# Redesigning a minibinder against ribosomal protein eL33

The target is large ribosomal subunit protein eL33 from Candidatus Altarchaeales.

Target sequence: MKGKIVNYRGGKRTQYSNQMVVSLSESKNKDDAVKLIGSKVEWKTETDKKIAGKVSRAHGNNGCVLARFNRGLPGQSLGTDVEITGKGN

Starting binder: PSKETLMNAMRAMMEMVMEMMAAGESAIDEIRENIRFLRELLRDNPQYRREIERSIREWMRVLMMLQ

Structure prediction before any mutation:
């Protein structure tokens, strides 16, 4: 399934560049988001290189998730698609 | 969520922390966030209290060992 990168995970004094809030049209509430914990995510650059990660937790009550990536994502990733695959069922 | 869904989520959270530690990353902040999230799940799912509280206790023990 596909999601959109909404924002970096923020803290009061900390920004985690490898953790991103992801919005998905197929995930509408917190219960849907919990089902996705552990699913694989991939973000592709314009040159078709991939940054992989996994869903770590539900984020908020509207079905968004927090994803932890193996590397930090650039600012241009904001508003772009990510692929969510595999074992979140 | 079903009990199976909850148990799968808790397993996936453990696996992610174990992968972080195997890669040499500090997991202390992630474990704290996992405990906070499990407390939210406990409030929302009191019918699974025993399972969720057990998971929280296990994470607290790991956190204390890591200091």
């Amino acid at each position: 399934m596909k999601g959109k990168i909404v924002n970096y995970r923020g803290g009061k004094r900390t920004q985690y560049s490898n953790q991103m809030v992801v919005s998905l049209s197929e995930s509408k509430n917190k219960d849907d988001a919990v089902k996705l914990i552990g699913s694989k995510v991939e973000w592709k650059t314009e040159t078709d290189k991939k940054i992989a990660g996994k869903v770590s937790r539900a984020h908020g009550n509207n079905g968004c998730v927090l994803a932890r990536f193996n590397r930090g994502l650039p600012g241009q990733s904001l508003g772009t698609d990510v692929e969510i695959t595999g074992k979140g069922n | 969520p079903s009990k199976e869904t909850l148990m799968n989520a808790m397993r996936a959270m453990m696996e992610m922390v174990m992968e972080m530690m195997a890669a040499g990353e500090s997991a202390i902040d992630e474990i704290r966030e996992n405990i906070r999230f499990l407390r939210e799940l406990l409030r929302d799912n009191p019918q699974y209290r025993r399972e969720i509280e057990r998971s929280i206790r296990e994470w607290m023990r790991v956190l204390m060992m890591l200091q």

Every structure and every shift in binding described here is computed, not measured.

## Leucine in place of Ala12, asparagine in place of Asp44

The binder's Ala12, on helix 1, rests against target Ile37, while Asp44, on helix 2, forms a salt bridge with target Lys30. Are these changes tolerated?

No, predicted affinity falls sharply, so the starting design remains the baseline. No reliable complex emerges, and either change could be responsible.

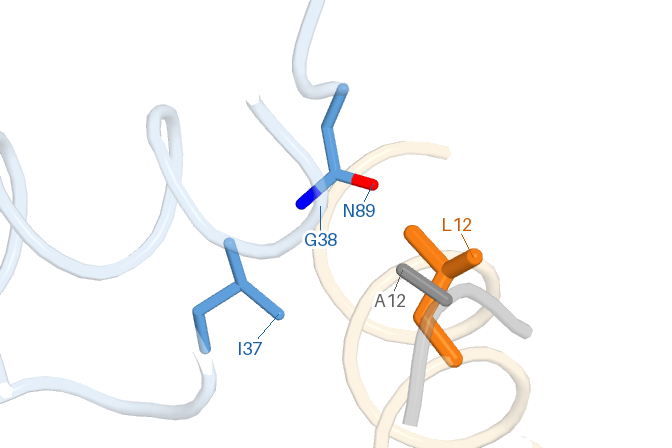
Leucine (orange) in place of Ala12 (gray), with target Ile37, Gly38 and Asn89 (blue). Here and below, any dashes link polar atoms that lie close in one sampled model; the text follows the consensus of the predictions, so the two can differ.

## Methionine in place of Pro1

The binder's Pro1 only grazes target Asp31. Imagine methionine there: how would affinity compare?

It is predicted to be higher, and this becomes the baseline. Met1 and Thr5 both settle against target Val34, though binder Asn34 loses its hydrogen bond to target Arg57. The flexible, nonpolar methionine probably covers surface that proline cannot reach.

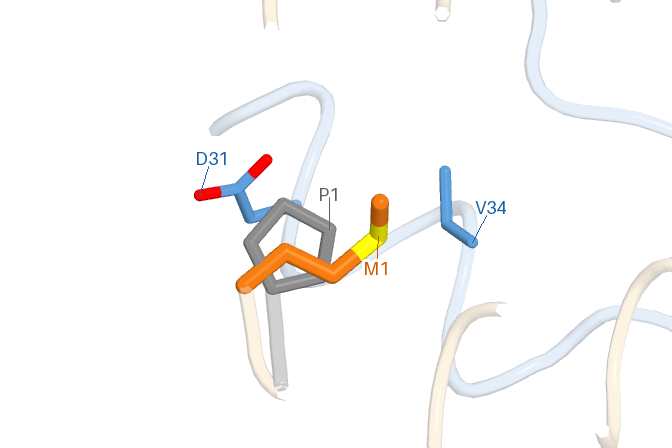
Methionine in place of Pro1, with target Asp31 and Val34.

## Threonine in place of Met16, valine in place of Glu40

Binder Met16 lies across target Lys54, Ser56 and Arg68, and Glu40 pairs with target Lys30. Is replacing both beneficial, detrimental or neutral?

Strongly detrimental, by prediction. Thr16 scarcely reaches those partners, and Val40 touches Lys30 without a salt bridge. Lost packing and lost charge pairing may both matter.

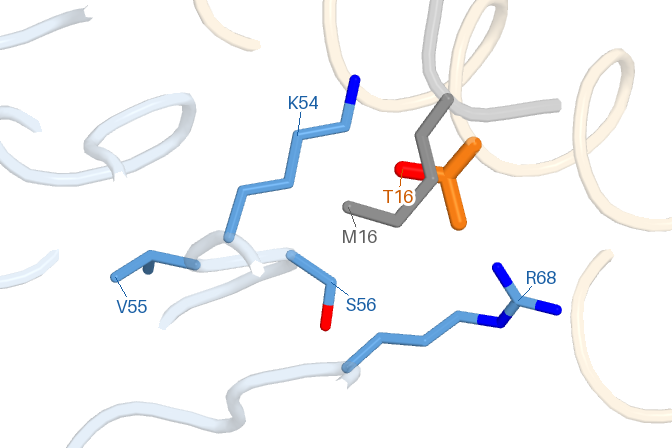
Threonine in place of Met16, with target Lys54, Ser56 and Arg68.

## Valine in place of Ala9, methionine in place of Phe37

Binder Ala9 meets target Ile37, while binder Phe37 covers target Ile37, Arg57 and Ala58. Does affinity survive these changes?

No, much of the predicted affinity is lost. Val9 makes only glancing contacts, and Met37 keeps just Arg57, suggesting a loosened hold on the hydrophobic patch around target Ile37.

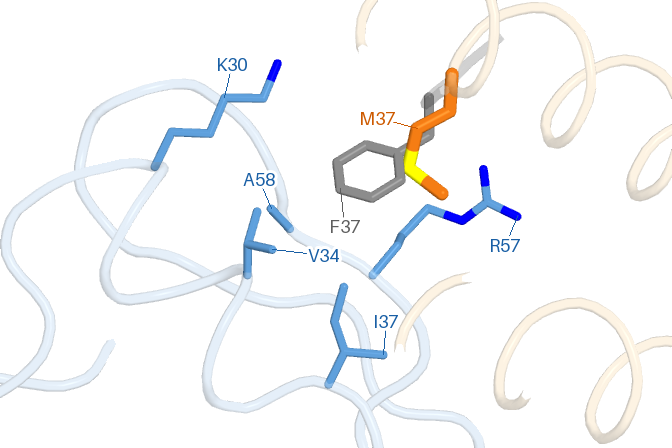
Methionine in place of Phe37, with target Ile37, Arg57 and Ala58.

## Aspartate in place of Glu30

Binder Glu30 forms salt bridges with target Arg9 and Arg57. How would a version with the shorter acid compare?

Its computed affinity is far lower. Both bridges persist, but binder Met1, Met16 and Phe37 each lose a packing contact. Perhaps keeping the bridges with a shorter reach shifts the whole binder.

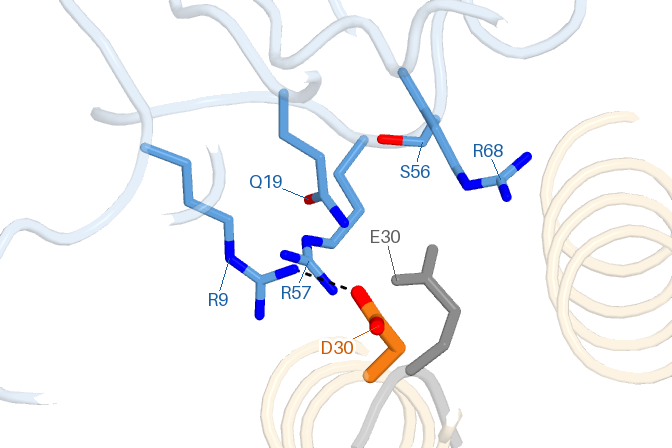
Aspartate in place of Glu30, with target Arg9, Arg57 and Arg68.

## Glutamate in place of Thr5, aspartate in place of Glu19

Binder Thr5 sits against target Val34 and Lys35, and Glu19 pairs with target Lys54. Do these changes help, hurt or do nothing?

They hurt predicted binding badly. Glu5 keeps Lys35 but loses Val34, while Asp19 retains its bridge. The missing hydrophobic contact may contribute, though neither change is tested alone.

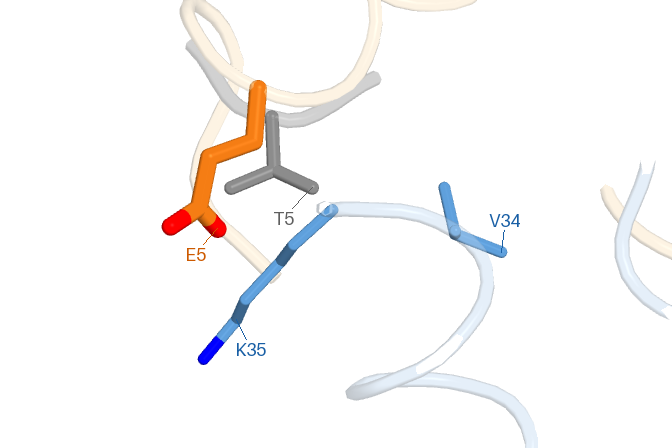
Glutamate in place of Thr5, with target Val34 and Lys35.

## Phenylalanine in place of Met13

Binder Met13 just brushes target Ile37 and Ser56. Is an aromatic ring tolerated here?

No, modelled affinity drops steeply. Phe13 gains packing against Ile37, but binder Phe37 loses its contact with target Arg57. The rigid ring may crowd a patch that Phe37 already occupies.

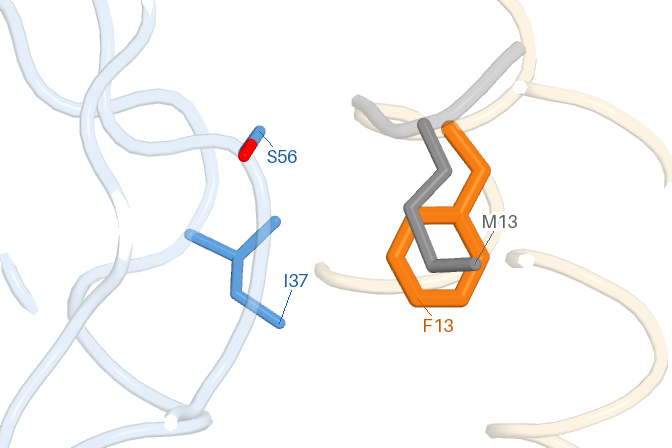
Phenylalanine in place of Met13, with target Ile37 and Ser56.

## Asparagine in place of Thr5, tyrosine in place of Phe37

The partners of binder Thr5 and Phe37 include target Val34 and Ile37, respectively. Picture both positions more polar: where would affinity stand?

Far below the baseline, by prediction, with no dependable binding arrangement. Placing polar groups against nonpolar surface is a plausible cost.

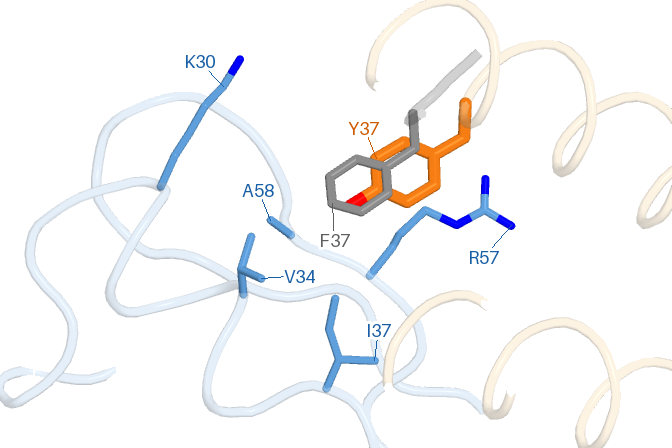
Tyrosine in place of Phe37, with target Val34, Ile37 and Ala58.

## Lysines in place of Glu33 and Phe37

Binder Glu33 pairs with target Arg9 and, like Phe37, leans on target Arg57. Are two lysines beneficial, detrimental or neutral?

Severely detrimental in the prediction, which cannot place the binder reliably. Repulsion from the arginines and loss of the ring are both likely causes.

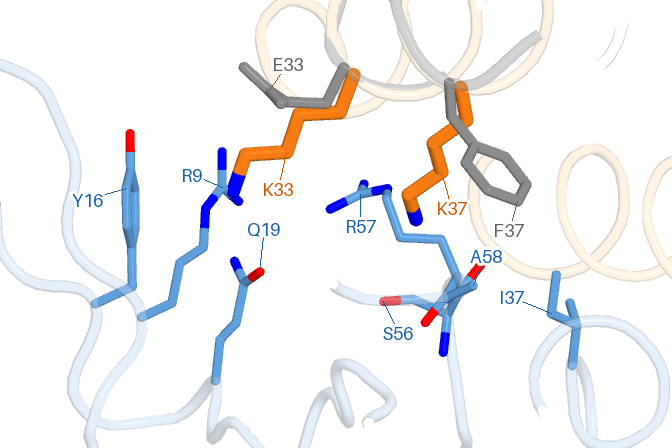
Lysines in place of Glu33 and Phe37, overlaid on the baseline's pose, with target Arg9, Ile37 and Arg57.

## Asparagine in place of Glu33, lysine in place of Asp44

These binder acids pair with target Arg9 and Lys30, respectively. Can both be replaced without losing affinity?

No, predicted binding is far weaker, and the complex is uncertain. Neutralizing one acid and reversing the other presumably spoils the match to these basic residues.

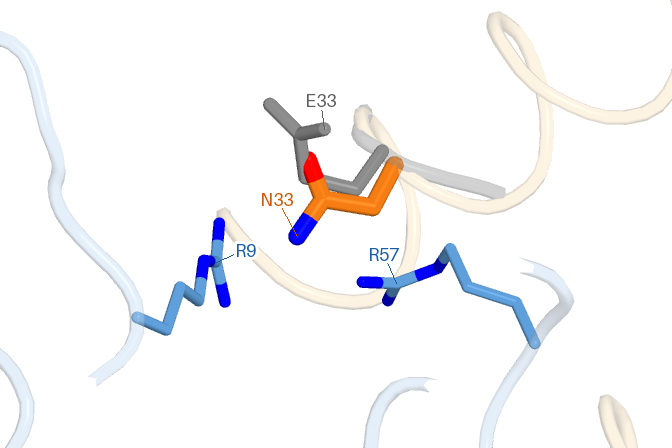
Asparagine in place of Glu33, overlaid on the baseline's pose, with target Arg9 and Arg57.

## Arginine in place of Thr5, aspartate in place of Met20

Binder Thr5 contacts target Val34 and Lys35, and Met20 lies against target Arg68. Imagine both changes together: how would affinity compare?

It is expected to be much lower. Without a trustworthy complex, repulsion between Arg5 and target Lys35, or lost methionine packing, remains conjecture.

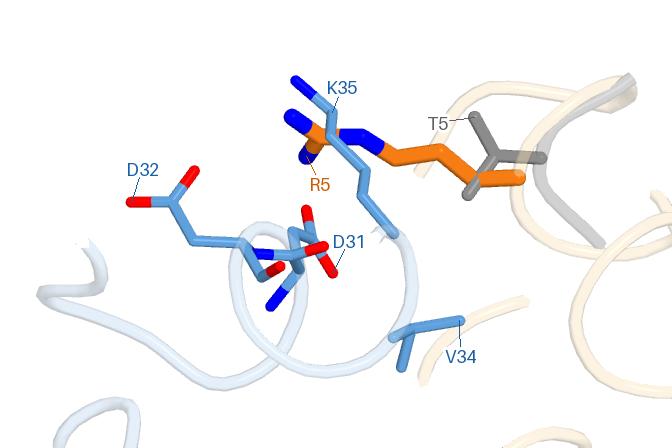
Arginine in place of Thr5, overlaid on the baseline's pose, with target Asp31, Val34 and Lys35.

## Lysine in place of Glu4, asparagine in place of Ala12

Binder Glu4 has no lasting target partner, while Ala12 touches target Ile37. Is this pair beneficial, detrimental or neutral?

Beneficial to predicted affinity, and both changes join the baseline. Asn12 nestles against target Ile37 and Gly38 and hydrogen bonds to the Ile37 backbone. Binder Met1 and Asn34 also gain hydrogen bonds, while Lys4 stays unengaged. The amide's bond, which leucine's side chain cannot make, may explain the gain, but a contribution from Lys4 cannot be excluded.

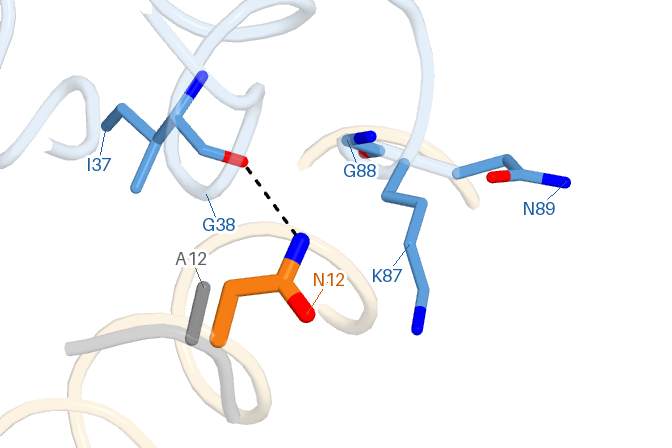
Asparagine in place of Ala12, with target Ile37, Gly38 and Lys87.

## Glutamate in place of Met1, aspartate in place of Glu33

Binder Met1 touches target Val34, and its backbone hydrogen bonds to target Asp31. Glu33 contacts target Arg9 and Arg57. Are these replacements tolerated?

No, computed affinity plunges. Asp33 bridges both arginines, but Glu1 puts a negative charge near Asp31, and binder Thr5 loses Val34. Repulsion and lost packing probably contribute.

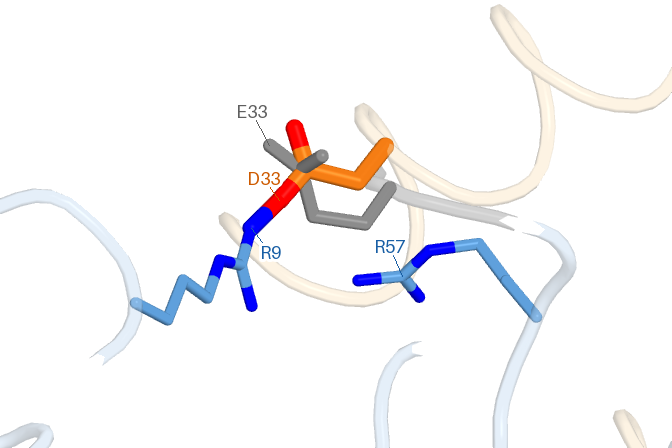
Aspartate in place of Glu33, with target Arg9 and Arg57.

## Serine in place of Glu30, leucine in place of Phe37

Binder Glu30 now pairs with target Arg57 and Arg68, and Phe37 spans target Ile37, Arg57 and Ala58. How would a version with these smaller side chains compare?

Its predicted affinity is far lower, with no convincing placement. Losing the charge, the ring or both could account for this.

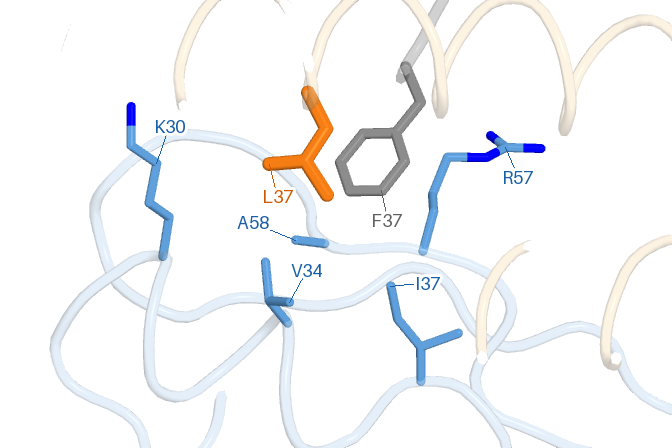
Leucine in place of Phe37, with target Ile37, Arg57 and Ala58.

## Arginine in place of Glu33

Binder Glu33 lies against target Arg9 and Arg57, forming a salt bridge with the former. Is reversing its charge helpful, harmful or neutral?

Very harmful to modelled binding. Arg33 still touches both arginines but brings like charges together, so repulsion is the likely cause.

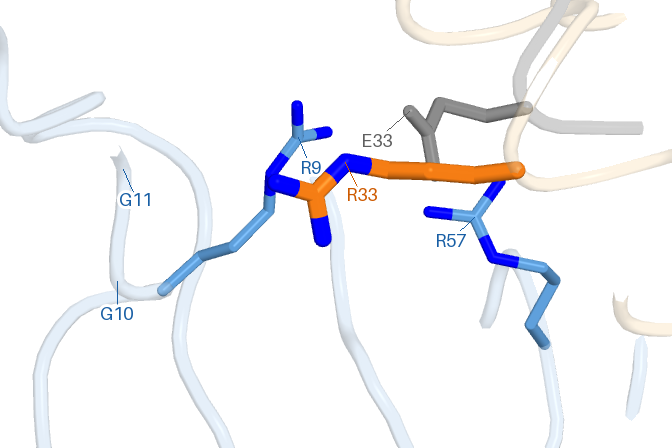
Arginine in place of Glu33, with target Arg9 and Arg57.

## Glutamate in place of Arg11, leucine in place of Phe37

Binder Arg11 makes no consistent target contact, whereas Phe37 covers the patch around target Ile37. Is affinity preserved after both changes?

No, the predicted loss is large, and no credible complex forms. Both trials with Leu37 fare badly, which points toward the missing ring without isolating it.

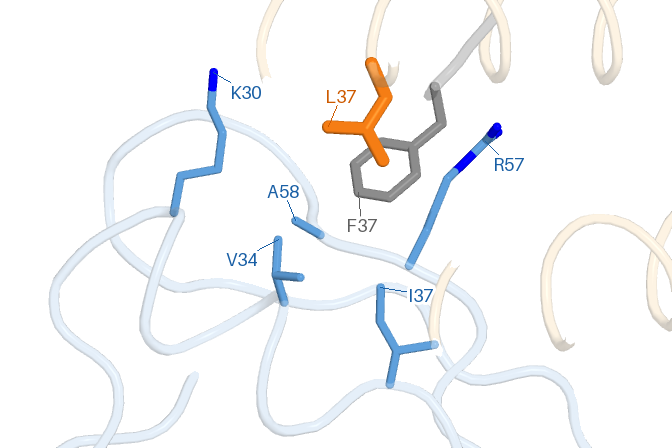
Leucine in place of Phe37, with target Val34, Ile37 and Arg57.

## Isoleucine in place of Met16, histidine in place of Trp59

Binder Met16 rests on target Lys54, Val55 and Ser56, while Trp59, on helix 3, has no regular target partner. Imagine both replaced: how would affinity compare?

It is predicted to be higher, and both changes are kept. Ile16 holds Lys54 and Ser56, and His59 stays unengaged. Binder Asn12 and Glu15 gain polar contacts with target Lys87, although some contacts disappear, including Glu25's bridge to target Arg68. Isoleucine may supply nonpolar bulk that threonine lacks, but the two changes cannot be separated.

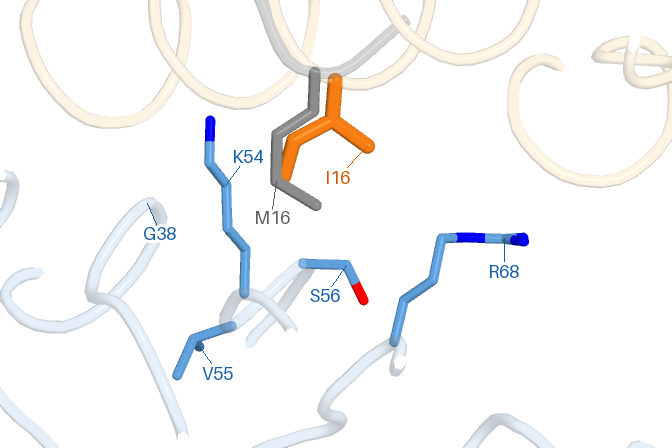
Isoleucine in place of Met16, with target Lys54, Val55 and Ser56.

## What the target wants from a binder

The best design carries Met1, Lys4, Asn12, Ile16 and His59, and is predicted to bind far better than the start.

Final binder: MSKKTLMNAMRNMMEIVMEMMAAGESAIDEIRENIRFLRELLRDNPQYRREIERSIREHMRVLMMLQ

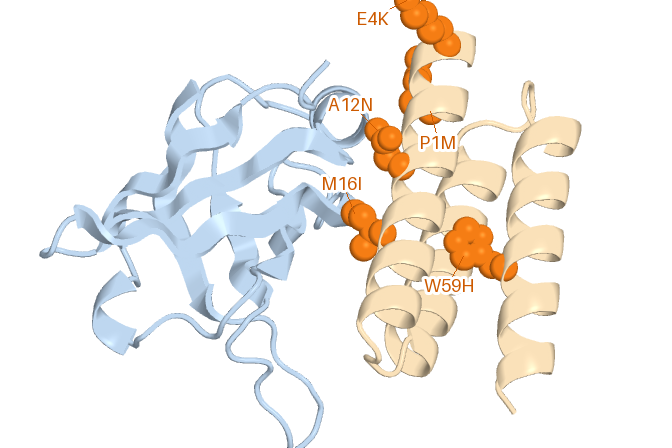
The final complex, with the target pale blue, the binder pale orange and the changed side chains as orange spheres.

The predictions favor nonpolar cover for target Val34 and Ile37, supplied by binder Met1, Thr5, Ala9, Met13 and Phe37. Every trial replacing Phe37 fares much worse, though each includes a second change. Nearby, they favor an amide at position 12 that reaches the target's backbone, and sizeable hydrophobic side chains at 16 and 20.

Around this core, they favor binder acids facing the target's basic residues: Glu19 by Lys54, Glu30 and Glu33 by the arginines, and Glu40 and Asp44 by Lys30. Length appears to matter as well as charge. The clearest things to avoid, each tested alone, are a shorter acid at position 30, arginine at 33 and phenylalanine at 13.